Side-chain swaps in a minibinder against a Methylobacterium protein

The target is a bacterial transglutaminase-like N-terminal domain-containing protein from Methylobacterium oxalidis, possibly just one domain of it. Its site consists mostly of β-strands, which offer backbone hydrogen bonds alongside hydrophobic side chains and several arginines.

Target sequence: MNQTEAVPEERPLIDLRIHHRTTYRYRQPVGLGPHRLMLRPREARDLKLLSSDIVVTPNATVSWTNDVAGNAVATVTFGTPSDTLVIDSIAHVELSAVT

Starting sequence of the 94-residue minibinder: DEELDAGLGFAIEPPPEPADPDIVERITYVKITWDEDFTVEIVYESVDDEGKVKALFEVISEDDGEKTILVVELDLTGDGDLRLRLYLYDPEDD

Backbone model:
Amino acid sequence: MNQTEAVPEERPLIDLRIHHRTTYRYRQPVGLGPHRLMLRPREARDLKLLSSDIVVTPNATVSWTNDVAGNAVATVTFGTPSDTLVIDSIAHVELSAVT
Amino acid sequence: DEELDAGLGFAIEPPPEPADPDIVERITYVKITWDEDFTVEIVYESVDDEGKVKALFEVISEDDGEKTILVVELDLTGDGDLRLRLYLYDPEDD
Repeated sequence: MNQTEAVPEERPLIDLRIHHRTTYRYRQPVGLGPHRLMLRPREARDLKLLSSDIVVTPNATVSWTNDVAGNAVATVTFGTPSDTLVIDSIAHVELSAVT
Repeated sequence: DEELDAGLGFAIEPPPEPADPDIVERITYVKITWDEDFTVEIVYESVDDEGKVKALFEVISEDDGEKTILVVELDLTGDGDLRLRLYLYDPEDD
């Protein structure tokens, strides 16, 4: 079982920013019910989460919980009807190559 | 302070039958940016009937040519719930 070959700089770090945006448009303004957003990436041995941010338009009240699997859940709720919903997620991650 | 932002983005439209009949348009955009020391390419992308997205990005280090595959999965439910998963593909599992 040859798990490692000698490699200089064994821990290359790859720095990425992932920006996700989902836009919904509705036929007419509707009451937006609660939305569950599991947009925070899970950390792993080879993936380190440096930052994670969520922006919701129109303005929403955000409540954070964890589900039984340990995922971070943002539950967003709204005060007024809207014909548009925009969800932005920006994650900054650091990847380590694993041999 | 000199940041060279290389970026790759794509936009997708889920299938024309969203689970919420009041939705007339749903557009998902994903952009990945990185430092100049890497090259990033999309090497696989799929979207299923419910708008579930899977994309594989090959990330290549300019310093030593090492390759890493990042998997991005995005689940879009009919209620507007969203789930994003990021993980590295392990080619040794084959």

None of these binders was made or tested; structures and binding effects alike are predictions. Each variant carries one swap and is compared with the parent, the best design so far.

The first swap is V24E, in binder strand 2. The valine makes a backbone hydrogen bond with target R25 and rests against R25, Y26 and R27. Predicted binding is about the same. Glutamate keeps the bond and the R27 contact, and its charge may offset the lost packing.

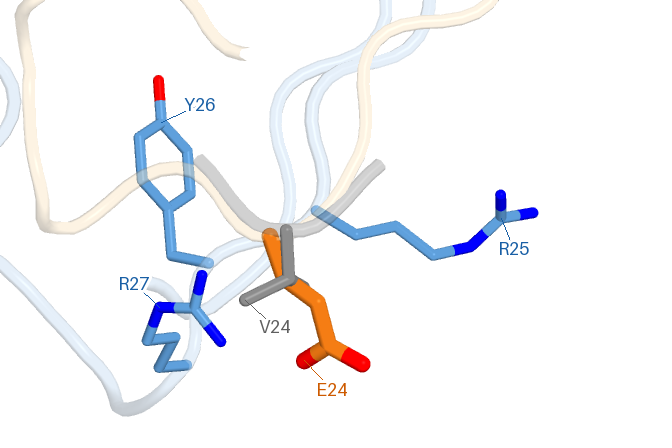
V24E, with the old side chain in gray, the new one in orange and target R25, Y26 and R27 in blue. In every panel, a dashed line is a polar contact in that particular model; some don't hold up in repeat predictions, and the text doesn't count them.

D81N neutralizes a strand 6 aspartate that lies against target R36 and hydrogen-bonds to its backbone. The modelled interaction hardly changes. Asparagine keeps the bond without the packing, and binder T68 gains contact with target I14. The charge appears dispensable.

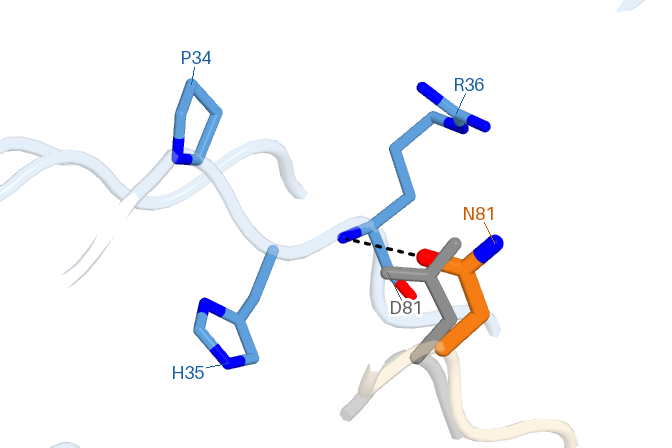
D81N beside target P34, H35 and R36.

V24W puts a large aromatic in place of the valine touching target R25, Y26 and R27. The predicted effect is strongly negative. No reliable bound arrangement emerges, so there are no contacts to inspect. Since glutamate is tolerated, tryptophan may simply be too bulky.

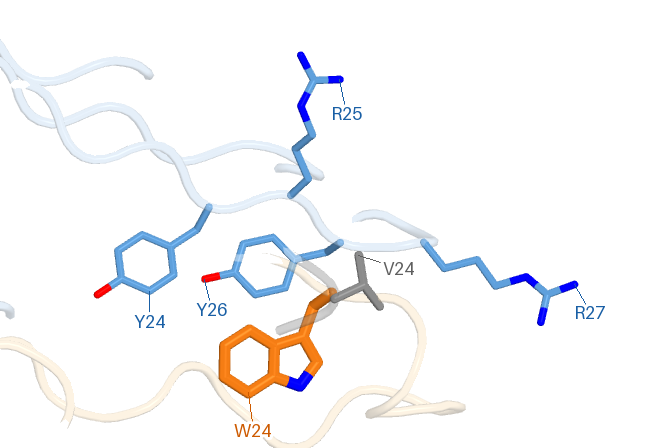
V24W with target Y24, R25, Y26 and R27.

Farther along strand 2, T33D replaces a threonine whose backbone pairs with target R17. By the model, this variant is about as likely to bind as the parent. Aspartate keeps the pairing and adds contact with R17, so an opposite charge beside this arginine seems to bring no net benefit.

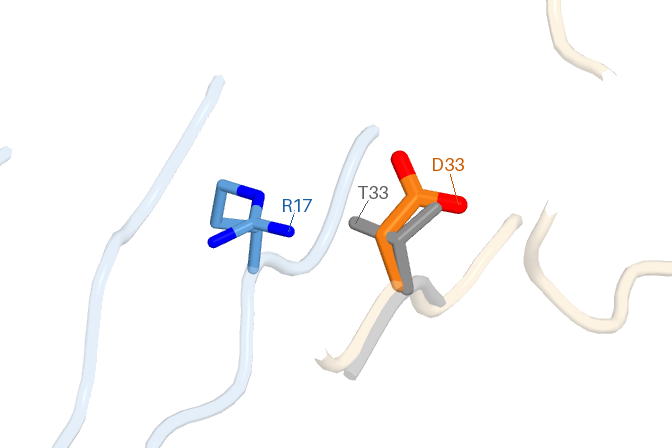
T33D next to target R17.

E25Q alters a strand 2 glutamate that meets target R25 through a backbone hydrogen bond, packing and a salt bridge. Predicted binding is much weaker. Glutamine loses the salt bridge and the binder shifts, giving up contacts with target I14, L16 and T22 while its N-terminal segment reaches P41, D46 and L47. The charge may help position the binder.

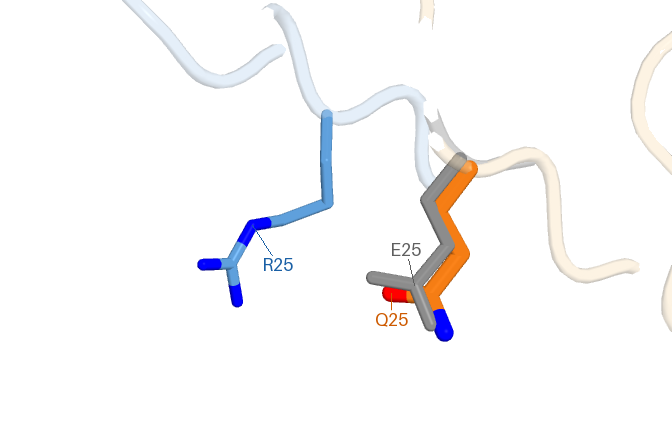
E25Q next to target R25.

In the middle of strand 2, T28H exchanges a threonine that hydrogen-bonds to target T22. The modelled interaction gets far weaker. Histidine still bonds to T22 and also presses against it, but the binder moves, losing contacts with target I14 and L16 and gaining others at M38, L39 and P41. The larger ring probably does not fit the original arrangement.

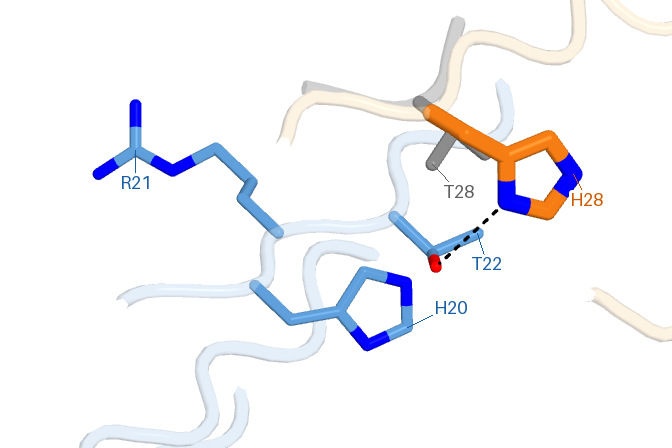
T28H with target H20, R21 and T22.

L82V shortens a strand 6 leucine that pairs with the backbone of target R36 and M38 and nestles against L37, L39 and I87. The predicted effect is neutral. Valine retains everything but the I87 contact, which suggests that this extra reach matters little.

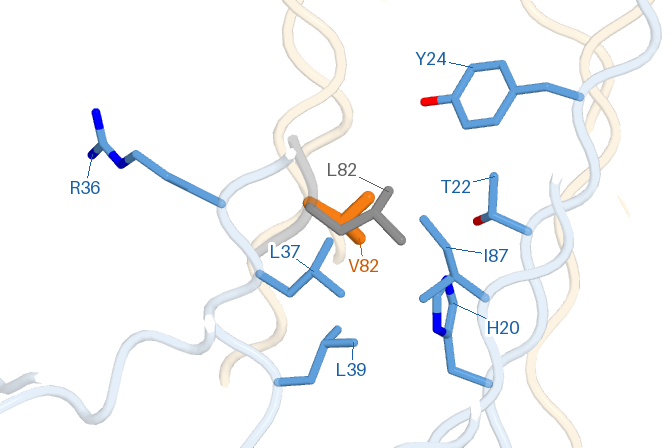
L82V among target H20, T22, Y24, R36, L37, L39 and I87.

T33I returns to the threonine paired with the backbone of target R17. Predicted binding is stronger, and this variant replaces the starting design as the parent. Isoleucine keeps the pairing and lies against R17, while binder L70 gains contact with target I18. Aspartate also touches R17, so the gain may come from isoleucine's hydrophobic surface and its preference for strands.

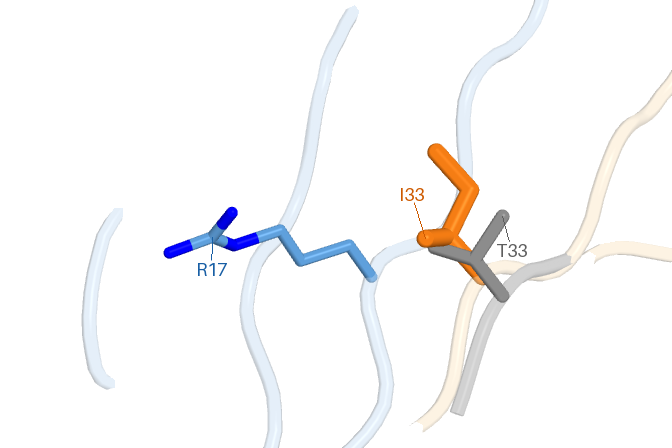
T33I next to target R17.

With I33 in place, V30S changes a strand 2 valine that only grazes target I18 and H19. The variant is much less likely to bind, by the model. Serine forms a hydrogen bond to target H20, and binder L70 loses its contact with I18. Valine may support the strand or the binder's own core in a way that a small polar residue cannot.

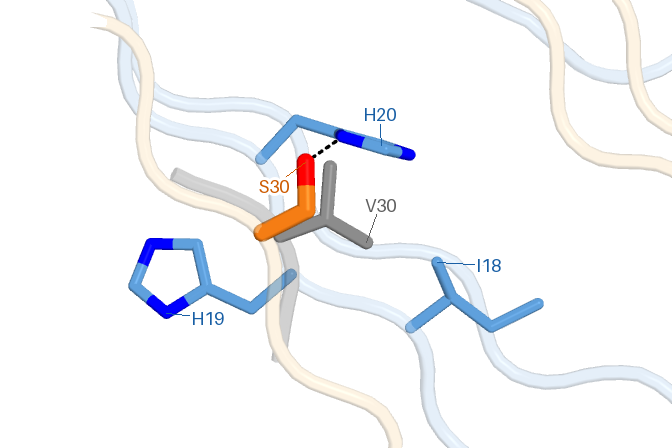
V30S with target I18, H19 and H20.

R26E reverses the charge of a strand 2 arginine that leans on target Y24. The predicted effect is negative. Glutamate still touches Y24, and binder V30 meets target H20. However, target R17 loses its salt bridge with binder E3 and its packing with I33, and binder L70 parts from target I18. The reversal may subtly disturb how the whole strand sits.

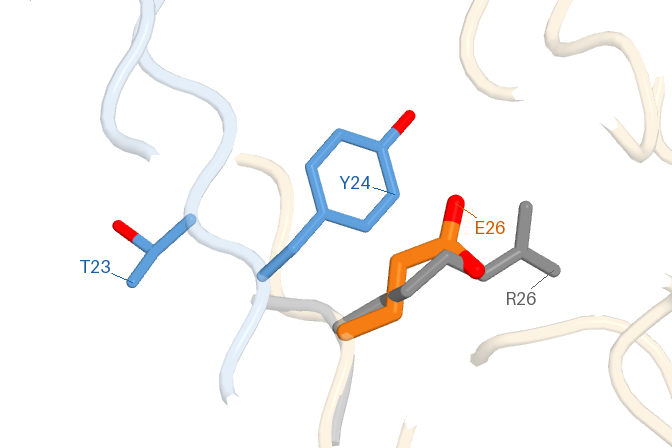
R26E beside target T23 and Y24.

In strand 3, F38L replaces a phenylalanine resting on target I14. Predicted binding is essentially unchanged, and the parent stays. Leucine still covers I14, although the E3 salt bridge and I33 packing with target R17 disappear. An aromatic ring seems unnecessary here.

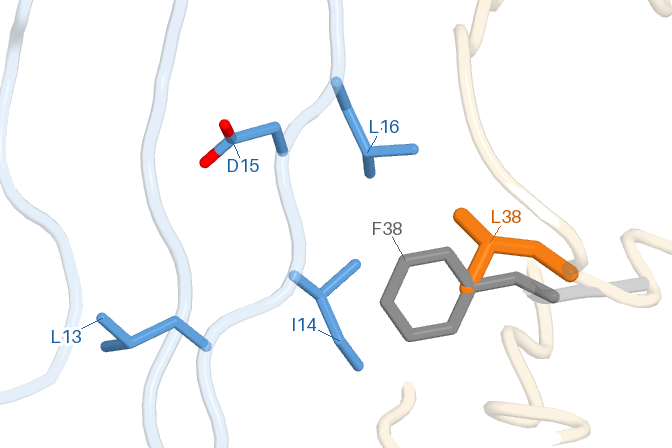
F38L with target L13, I14, D15 and L16.

L84I moves the branch point of a strand 6 leucine that pairs with the backbone of target M38 and contacts L39. The modelled interaction gets weaker. Isoleucine preserves both contacts, while binder E3 and L70 lose theirs with target R17 and I18. Branching nearer the backbone may fit less well, but the local contacts do not explain the result.

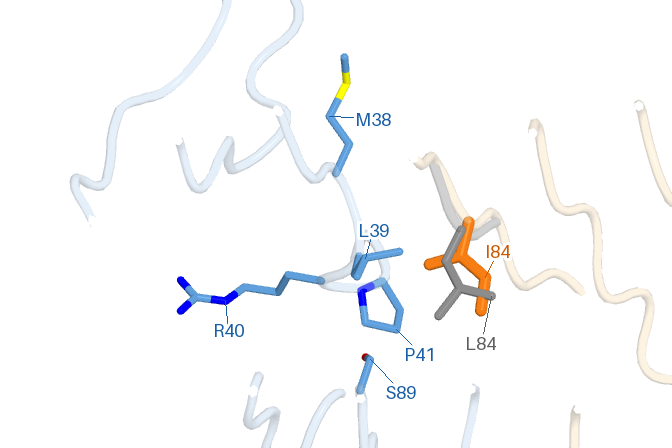
L84I among target M38, L39, R40, P41 and S89.

V59L lengthens a strand 4 valine that touches target I14. The model finds binding about equally likely, so the swap is not kept. Leucine reaches target L16 as well as I14. The same E3 and L70 contacts vanish as with L84I, so their loss alone is a poor guide to the outcome.

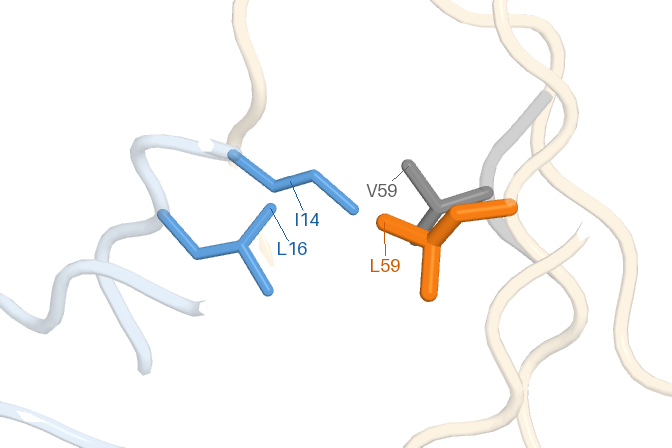
V59L beside target I14 and L16.

F38E puts an acid where the phenylalanine meets target I14. Predicted binding is far weaker. Glutamate finds no lasting contact and the binder shifts: I32 leaves target L16, L70 moves from target I18 to L16, and E3 loses its salt bridge. A charge is probably a poor match for this hydrophobic patch.

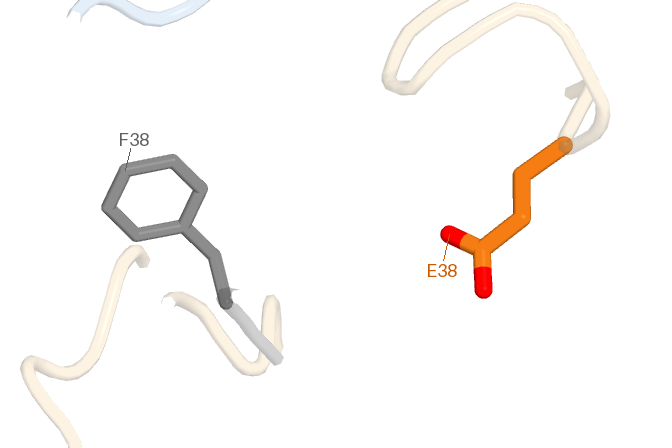
F38E, with the old binder laid onto the new pose and no target residue near enough to draw.

F38P gives proline the same place against target I14. The predicted effect is large and negative. Proline makes no stable target contact, the binder moves, and E3 and L70 lose their contacts with target R17 and I18. Lacking a backbone NH, proline may distort strand 3 besides failing to cover I14.

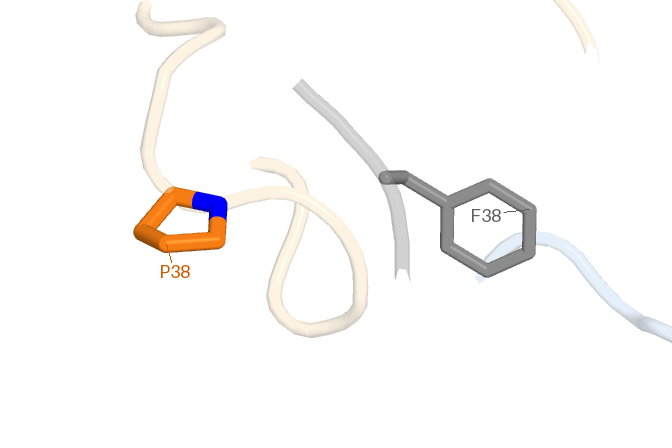
F38P, with the old binder overlaid on the new pose and no target residue close enough to show.

I23L changes the loop residue just before strand 2, which sits against target Y24 and Y26. The modelled interaction gets stronger, and the variant becomes the parent. Leucine touches the same tyrosines. Binder D22 gains contact with target Q28 and binder L82 with target H20, while a hydrogen bond to the backbone of target R36 passes from binder D81 to G80. Leucine's shape may let the wider interface settle more closely.

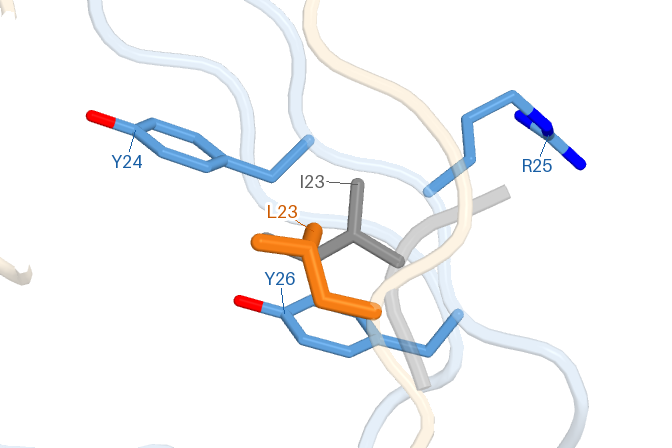
I23L with target Y24, R25 and Y26.

On this parent, F38D trades the phenylalanine at target I14 for a short acid. Predicted binding is weaker. Aspartate scarcely reaches I14, binder T28 loses its packing with target T22, and binder G80 loses its bond to target R36. As with glutamate, missing hydrophobic cover is the likely cause.

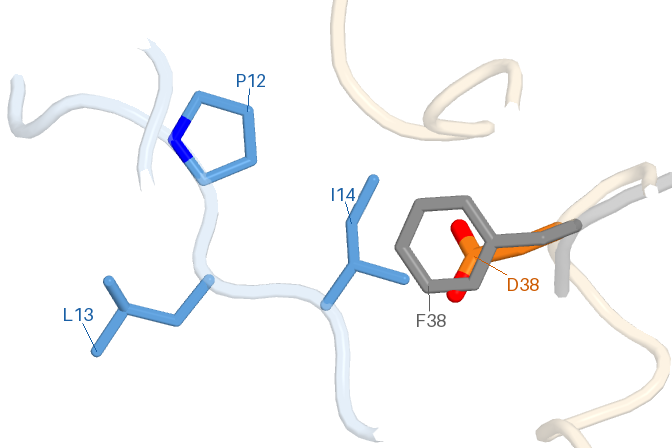
F38D near target P12, L13 and I14.

The best design overall carries T33I and I23L, with stronger predicted binding than the start and a confidently modelled interface.

Final sequence: DEELDAGLGFAIEPPPEPADPDLVERITYVKIIWDEDFTVEIVYESVDDEGKVKALFEVISEDDGEKTILVVELDLTGDGDLRLRLYLYDPEDD

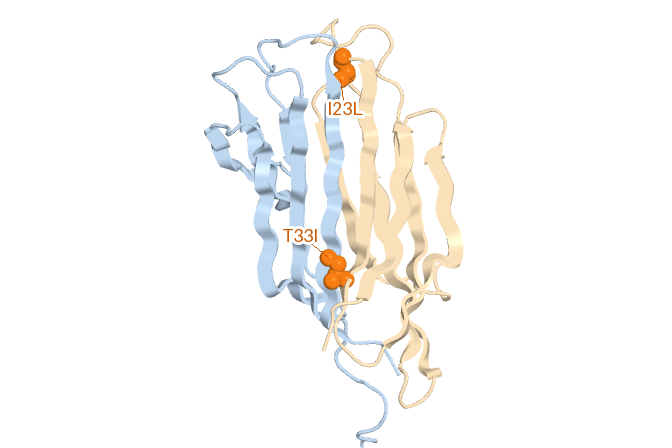
The whole final complex, with the target pale blue, the binder pale orange and the changed side chains, L23 and I33, as orange spheres.

The predictions favor a binder that pairs backbones along two stretches: binder residues 22 to 33 with target R17 to R27, and binder G80, L82 and L84 with target R36 and M38. On that frame, they prefer leucine at 23 against the target's tyrosines, isoleucine at 33 along target R17, and leucine over isoleucine at 84. Position 38 does best with a sizeable hydrophobic residue, phenylalanine or leucine, over target I14, while 59 and 82 accept valine or leucine.

Within binder strand 2, the predictions favor keeping E25, R26, T28 and V30, although the E25 salt bridge is absent from the final model. They disfavor tryptophan at 24, histidine at 28, serine at 30, and acids or proline at 38. Adding acids beside the target's arginines, at 24 or 33, brings no predicted gain; both improvements come from modest changes to hydrophobic side chains that leave the strand pairing intact.